# A nanobody against dTDP-4-dehydrorhamnose 3,5-epimerase

Our target is dTDP-4-dehydrorhamnose 3,5-epimerase from Rhabditida, an enzyme of rhamnose biosynthesis. The site is a stretch of strand and the loops around it, and our binder is a nanobody of 119 residues.

Target sequence: MEKYPTVLRRVEPEIETVRGIPDLKIILPKAFPDDRGFFVESYNVEEWETLLGFTEVFKQDNHSYSKFGVIRGLHTQPGMGKLVSVVSGKIFDVAVDVRPGSATFGKWHGIYLDAESKNNFWIPPGFLHGFQCVSEEGAHVTYKCSGVYNPKTEFGVNPFDQEIDVDWPIKEKEKLVISERDTQHGNLGDEKTKELLNTLI

Starting nanobody: QVQLVESGGGLVQAGGSLRLSCAASGITIIKYIMGWYRQAPGKERELVAGILGKEGITYYADSVKGRFTISRDNAKNTVYLQMNSLKPEDTAVYYCAALGKNVSDYDYWGQGTQVTVSS

Structure prediction before any mutation:
Amino acid sequence: MEKYPTVLRRVEPEIETVRGIPDLKIILPKAFPDDRGFFVESYNVEEWETLLGFTEVFKQDNHSYSKFGVIRGLHTQPGMGKLVSVVSGKIFDVAVDVRPGSATFGKWHGIYLDAESKNNFWIPPGFLHGFQCVSEEGAHVTYKCSGVYNPKTEFGVNPFDQEIDVDWPIKEKEKLVISERDTQHGNLGDEKTKELLNTLI
Amino acid sequence: QVQLVESGGGLVQAGGSLRLSCAASGITIIKYIMGWYRQAPGKERELVAGILGKEGITYYADSVKGRFTISRDNAKNTVYLQMNSLKPEDTAVYYCAALGKNVSDYDYWGQGTQVTVSS
């Protein structure tokens, strides 16, 4: 039997802040299920700008597909915030606070995003971002970016950095899939990484 | 069970130095994001300096860079803040904190130690 995402009815968007790092936000959009499926207002600048506390324009939308067990990240770029959602499947989505001078520097939060809940994770500028696909069918991830991708200024940190210590849900080595690029990032304590983090001012 | 005990605060003239200590028990400091925070009357608590991880990655608020140095002694499970070239605006209660790496982990705070810098 093929399963559809079960989307709960929601007539107004709902927002939740992450305790401990309140600039991280979770948004549940308007959603209208019926016998044919559902309609979701996946973004509405007039309502969401206030909820996010974000007044800049989203400039680039991205779509990725990741197979089961794939880890992407941890990436950041100066000035870039990301509004992350899942159209199909499920991911463990991670933000790490690396804002210079932040009271919670080095602290991370992970949340499951999936097609059924339609939850969105707002990750403002100054955070590392990565995720792991935890659905066996893979995951279609979309995200709106507050900047245009710039390969000269984007950089990464090792997703297995032991000082950050992300608790990735799928740990079996034979199930992990990581790009060559993402295996070659430095650690948070490396001198090169420290120099790159200073560019996030 | 977890205790963070600050010491070393006091009254000092501008330009002087103080060294704060934070002795931790009930946790192992290398497993936490250890930090010094301060709160002046009528102001919000703010970061001063932090140190994290086995490698001892340090970071500082802009207002104290070059004047303050965070360090630790892992064998004594103790974190230090060396404060040099003190200014009257450094006057505050200084708190030691042990932040969990994940948002859902518990964070621990000391009771604070007063630092007063006279002009």

Numbering runs sequentially along each chain, with no antibody scheme. Every structure and binding effect here is a model prediction, and experiments might tell a different story.

At the outset, the binder's CDR3 lies along the target strand from G106 to G110, pairing backbone to backbone with W108. CDR2 faces the target's F105, E163, L188 and G189, while framework residues meet the target's G101 and A103. We compare each variant with the baseline, the best design so far.

## G53N

With G53N introduced, the binder's predicted affinity for the target falls. In CDR2, the glycine only grazes the target's E163. The asparagine variant hydrogen bonds to E163 through its backbone, and the binder's L99 gains contact with the target's K107. These gains don't explain the loss, and we keep glycine.

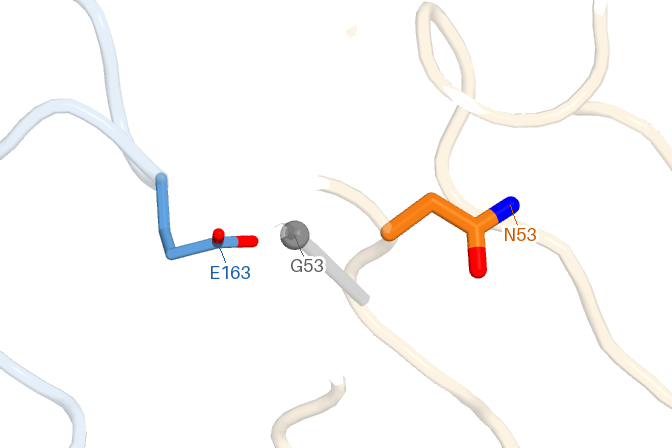
G53N beside the target's E163, with the old side chain in gray, the new one in orange and target residues in blue. In every panel, a dashed line is a polar contact in that particular model; the description keeps to bonds found in a majority of the models.

## G53Q

The modeled complex suggests that G53Q loosens binding relative to the baseline. The same backbone bond appears, the binder's E55 meets E163, and its K101 forms a salt bridge with the target's D165. But K101 lets go of E163, and the binder's L52 leaves the target's F105. Since both amides fare worse, this loop may need glycine's small size or flexibility.

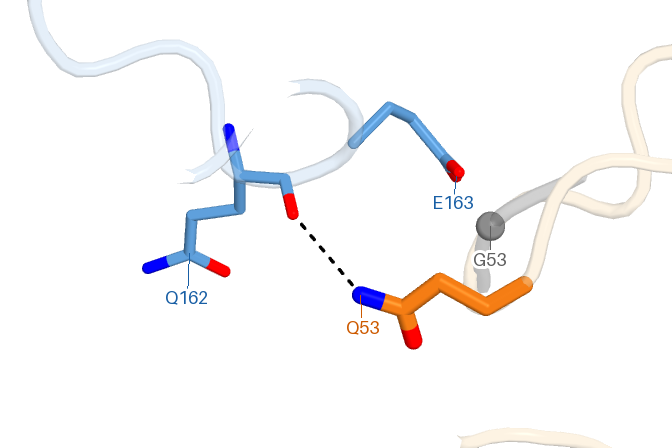
G53Q with the target's Q162 and E163.

## I33L

In the I33L variant, predicted recognition of the target is poorer than in the baseline. Isoleucine, in CDR1, rests against the target's G106 and K107, whereas leucine reaches only K107. The two are the same size, so shape probably matters: isoleucine branches closer to the backbone. It stays.

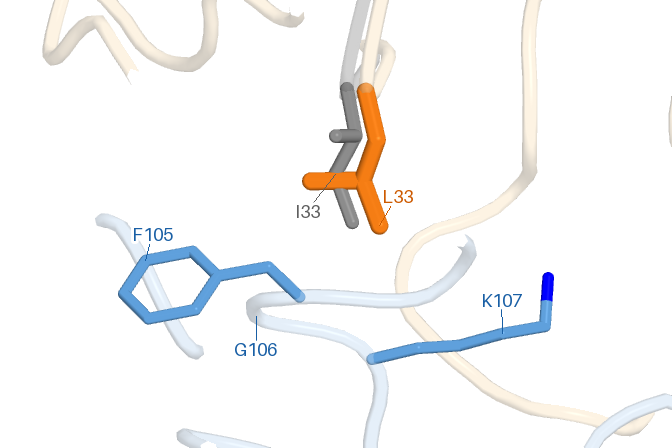
I33L with the target's F105, G106 and K107.

## L99H/G100R

With L99H/G100R introduced, computed affinity falls sharply. In the baseline's CDR3, L99 brushes the target's A103, T104 and K107, and the backbone of G100 hydrogen bonds to K107. The variant cannot be placed reliably, so we have no new contacts to read. Crowding or positive charge near K107 could be responsible, but we can't separate the substitutions, and neither is kept.

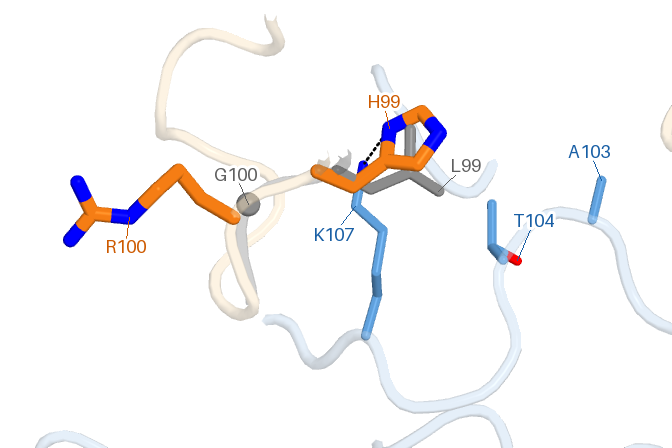
L99H/G100R with the target's A103, T104 and K107.

## N102P

The model suggests that N102P greatly loosens binding compared with the baseline. The binder's N102 lies against the target's W108, and both its neighbors, K101 and V103, make backbone hydrogen bonds with that tryptophan. With proline, no trustworthy binding arrangement emerges. Proline has no amide hydrogen and restricts the backbone, which plausibly spoils this pairing. We keep asparagine.

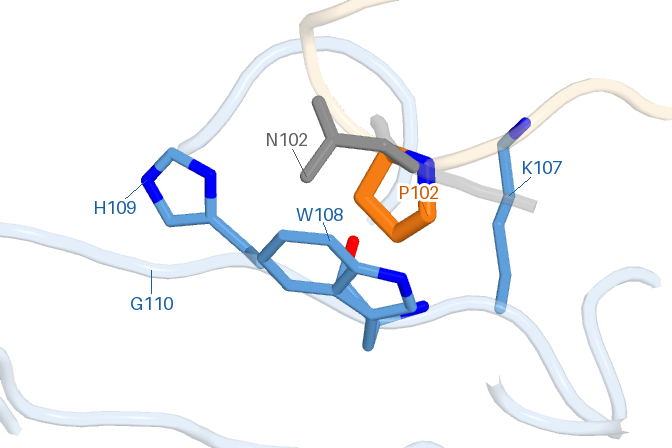
N102P laid onto the earlier design's pose, with the target's K107, W108, H109 and G110.

## I33T

In the I33T variant, modeled recognition is far poorer than in the baseline. Threonine holds no lasting contact where isoleucine covers the target's G106 and K107. The binder's K101 loses its bond to the E163 backbone, though it now touches D165 and the binder's V103 touches K107. Threonine branches like isoleucine but is smaller and polar, so this spot seems to need nonpolar bulk as well as shape. The baseline stands.

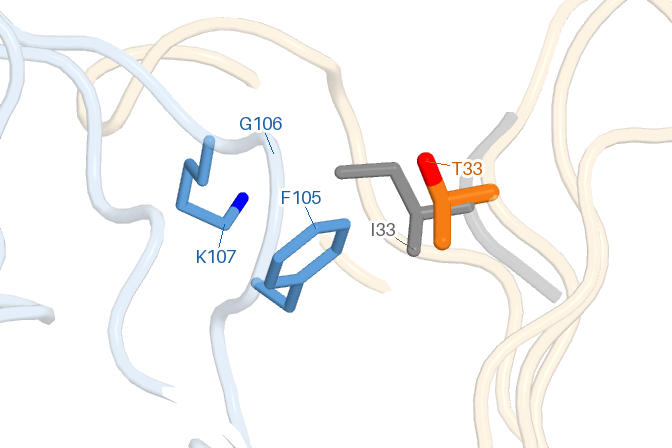
I33T with the target's F105, G106 and K107.

## E55R/S104K

With E55R/S104K introduced, predicted affinity rises. The binder's E55, in CDR2, hardly reaches the target's E163. Arginine there lies against the target's G189 and forms a salt bridge with D190, while CDR3 position 104 makes no consistent contact as either serine or lysine. Trading a negative charge for a positive one beside acidic loops is an appealing explanation, but neither substitution is tested alone. This pair becomes our baseline.

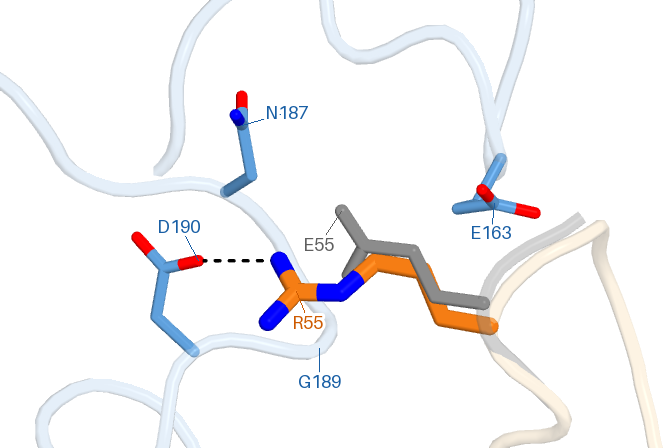
E55R with the target's E163, N187, G189 and D190.

## I57L/Y59G

The modeled complex suggests that I57L/Y59G loosens binding against the new baseline. In CDR2, I57 contacts the target's E163, L188 and G189. Leucine retains L188 but trades the others for F105 and K194. Glycine gives up the contact that Y59 makes with F105, and the binder's R55 slips off G189. Either the missing ring or the shifted packing could be costly, and we take neither forward.

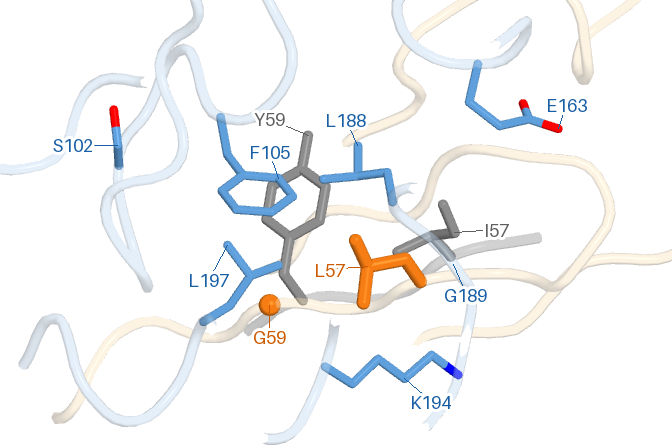
I57L/Y59G with target residues including F105, E163, L188, G189 and K194.

## I33M/N102Y

In the I33M/N102Y variant, predicted recognition is much poorer than in the baseline. The original residues touch the target strand, I33 at G106 and K107, and N102 at W108. With a longer methionine and a bulky tyrosine, the model finds no dependable placement. Both positions have already proved sensitive, so either could be responsible. Both are left as they were.

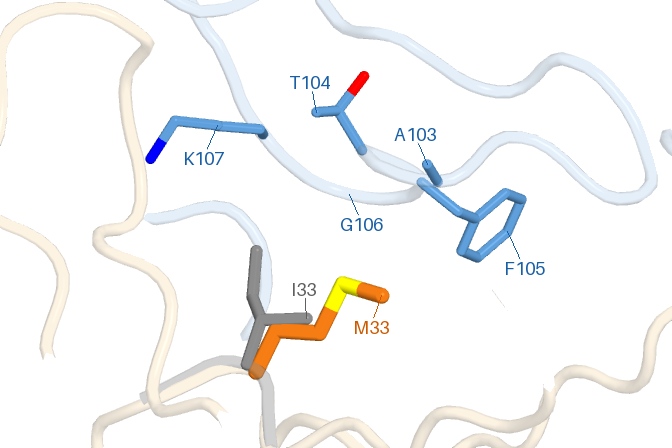
I33M laid onto the earlier design's pose, with the target's A103 through K107.

## V103A

With V103A introduced, the computed affinity rises. The binder's valine, in CDR3, touches the target's V18, I21 and H109. Alanine keeps I21, H109 and the backbone pairing with W108, and exchanges V18 for G20. A smaller side chain may let CDR3 settle more comfortably between the strand and this loop. Alanine joins the baseline.

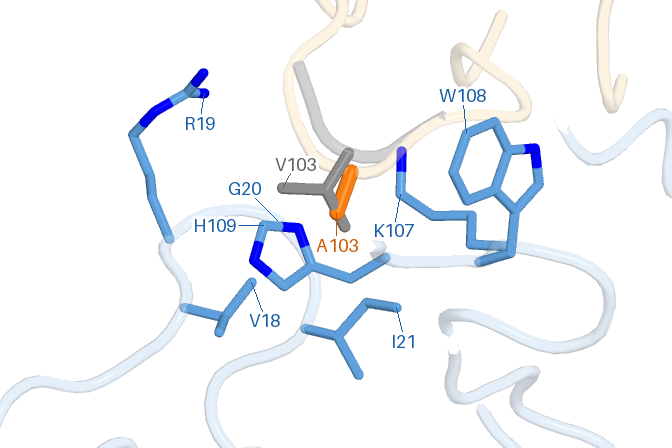
V103A with target residues including V18, G20, I21, W108 and H109.

## K54R

The model suggests that K54R leaves binding essentially unchanged from the baseline. This CDR2 residue hydrogen bonds to the target's E163 through its backbone, which either side chain allows. Arginine adds a hydrogen bond to Q162, perhaps offset by the cost of shedding water and fixing a flexible side chain. Lysine stays.

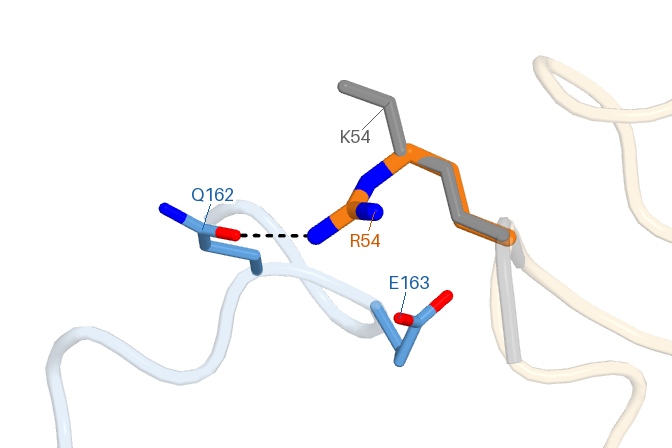
K54R with the target's Q162 and E163.

## K101V

In the K101V variant, modeled recognition falls far below that of the baseline. Valine preserves the backbone pairing with the target's W108, but cannot replace lysine's hydrogen bonds to the backbone of Q162 and E163. The binder's A103 also loses the target's G20, and new contacts from its L52 and G53 to E163 don't compensate. Lysine's length and charged tip apparently tie CDR3 to this loop, so we keep it.

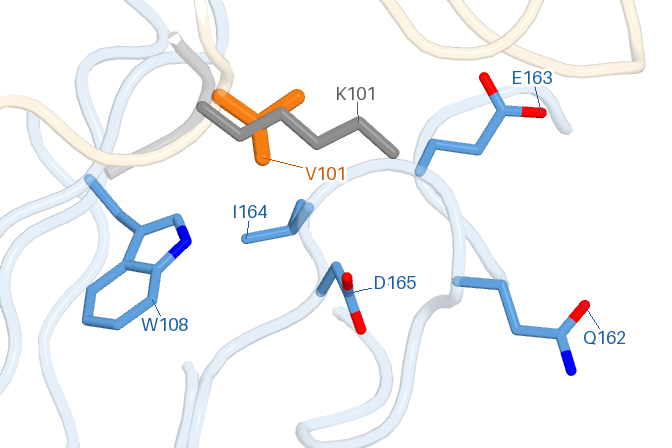
K101V with the target's W108 and Q162 through D165.

## G100T

With G100T introduced, predicted affinity holds about steady. Threonine retains glycine's backbone hydrogen bond to the target's K107 and adds a side-chain bond to it, while the binder's Y106 picks up the target's R19. There seems to be room for a small polar residue, but the added contacts bring no clear benefit, and glycine remains.

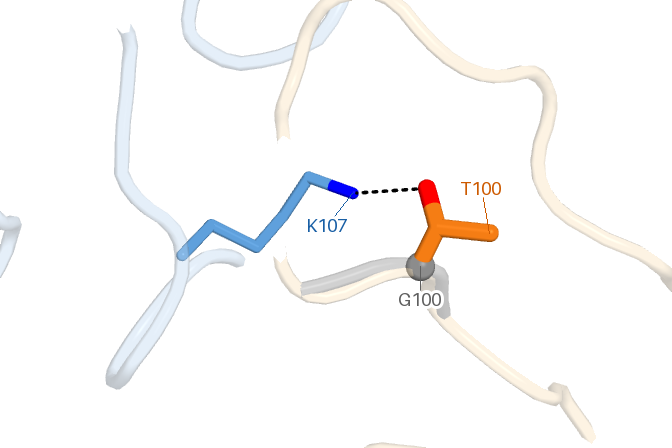
G100T with the target's K107.

## N102P/A103Y

The model suggests that N102P/A103Y loosens binding severely relative to the baseline. Before the change, the binder's N102 and A103 both engage the target's W108, and A103 nestles against G20, I21 and H109. Afterward, the binder's position is uncertain. Tyrosine may be too large, but proline alone already causes a large predicted loss, so we learn little about the tyrosine. We discard both.

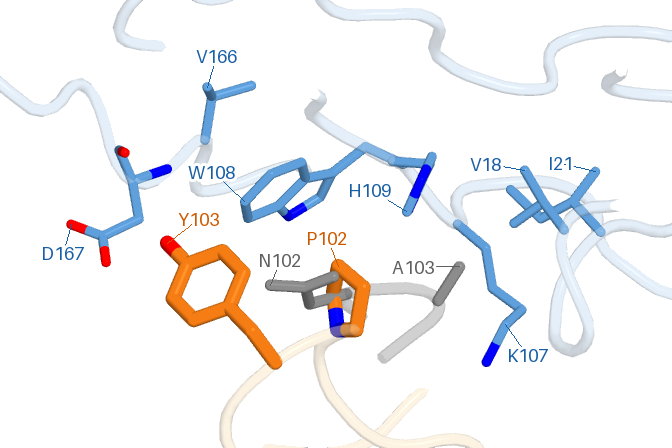
N102P/A103Y laid onto the earlier design's pose, with target residues including V18, I21, W108 and H109.

## I57R/K101Y

In the I57R/K101Y variant, predicted recognition is far poorer than in the baseline, and no convincing complex emerges. Arginine puts a charge where isoleucine meets the target's E163, L188 and G189. Tyrosine removes the lysine tip that bonds to the Q162 and E163 backbone. That echoes K101V, though the arginine may contribute too. Neither is carried forward.

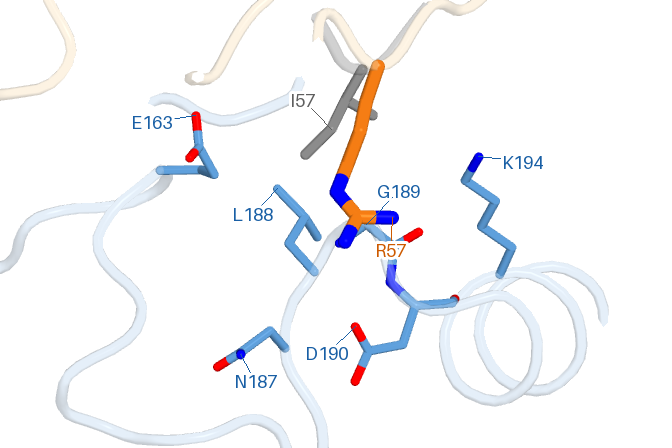
I57R laid onto the earlier design's pose, with target residues including E163, L188, G189 and D190.

## I29L/Y59H

With I29L/Y59H introduced, modeled affinity rises. Position 29, in CDR1, has no persistent target contact before or after. Histidine at 59 rests against the target's F105, as tyrosine does, and the binder's K101 loses its bond to the Q162 backbone. The contacts don't explain the gain, and we can't assign it to either substitution. Both are kept.

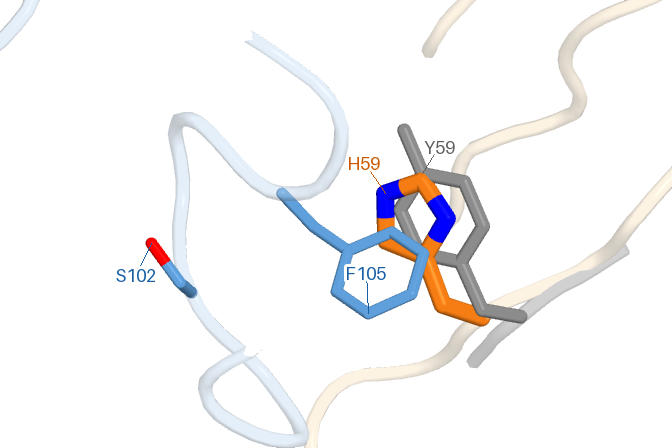
Y59H with the target's S102 and F105.

## The final design

Our best design carries I29L/E55R/Y59H/V103A/S104K. It is predicted to bind far better than the starting nanobody, with a confidently modeled interface in which the binder's K104 now also touches the target's H109.

Final nanobody: QVQLVESGGGLVQAGGSLRLSCAASGITLIKYIMGWYRQAPGKERELVAGILGKRGITHYADSVKGRFTISRDNAKNTVYLQMNSLKPEDTAVYYCAALGKNAKDYDYWGQGTQVTVSS

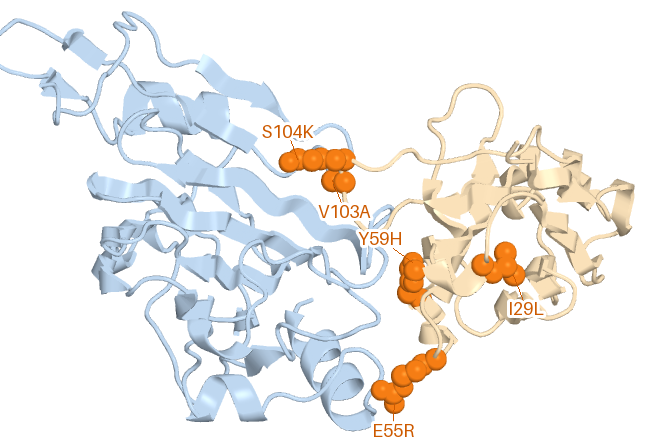
The whole final complex, with the target in pale blue, the binder in pale orange and side chains that differ from the start as orange spheres.

## What this target wants

The predictions favor a CDR3 that pairs with the target's W108 through the backbone of binder positions 101 and 103. They favor lysine at 101, reaching to the E163 backbone, asparagine retained at 102, and a small alanine at 103, against the target's G20, I21 and H109. Glycine or threonine serves at 100, beside the target's K107, and isoleucine is preferred at 33, over G106 and K107.

In CDR2, the favored designs have glycine at 53 and lysine or arginine at 54. They also have arginine at 55 facing the target's D190, isoleucine at 57 against L188 and G189, and a ring at 59 against F105, although the evidence for these comes from paired substitutions. The binder's Y37 and L47 contact the target's A103, and its D107 forms a salt bridge with K107, but none of them is varied here.

The predictions argue against proline at 102, amides at 53, leucine or threonine at 33, and giving up the lysine at 101. They also caution against chasing extra hydrogen bonds, which at 53, 54 and 100 bring no predicted gain.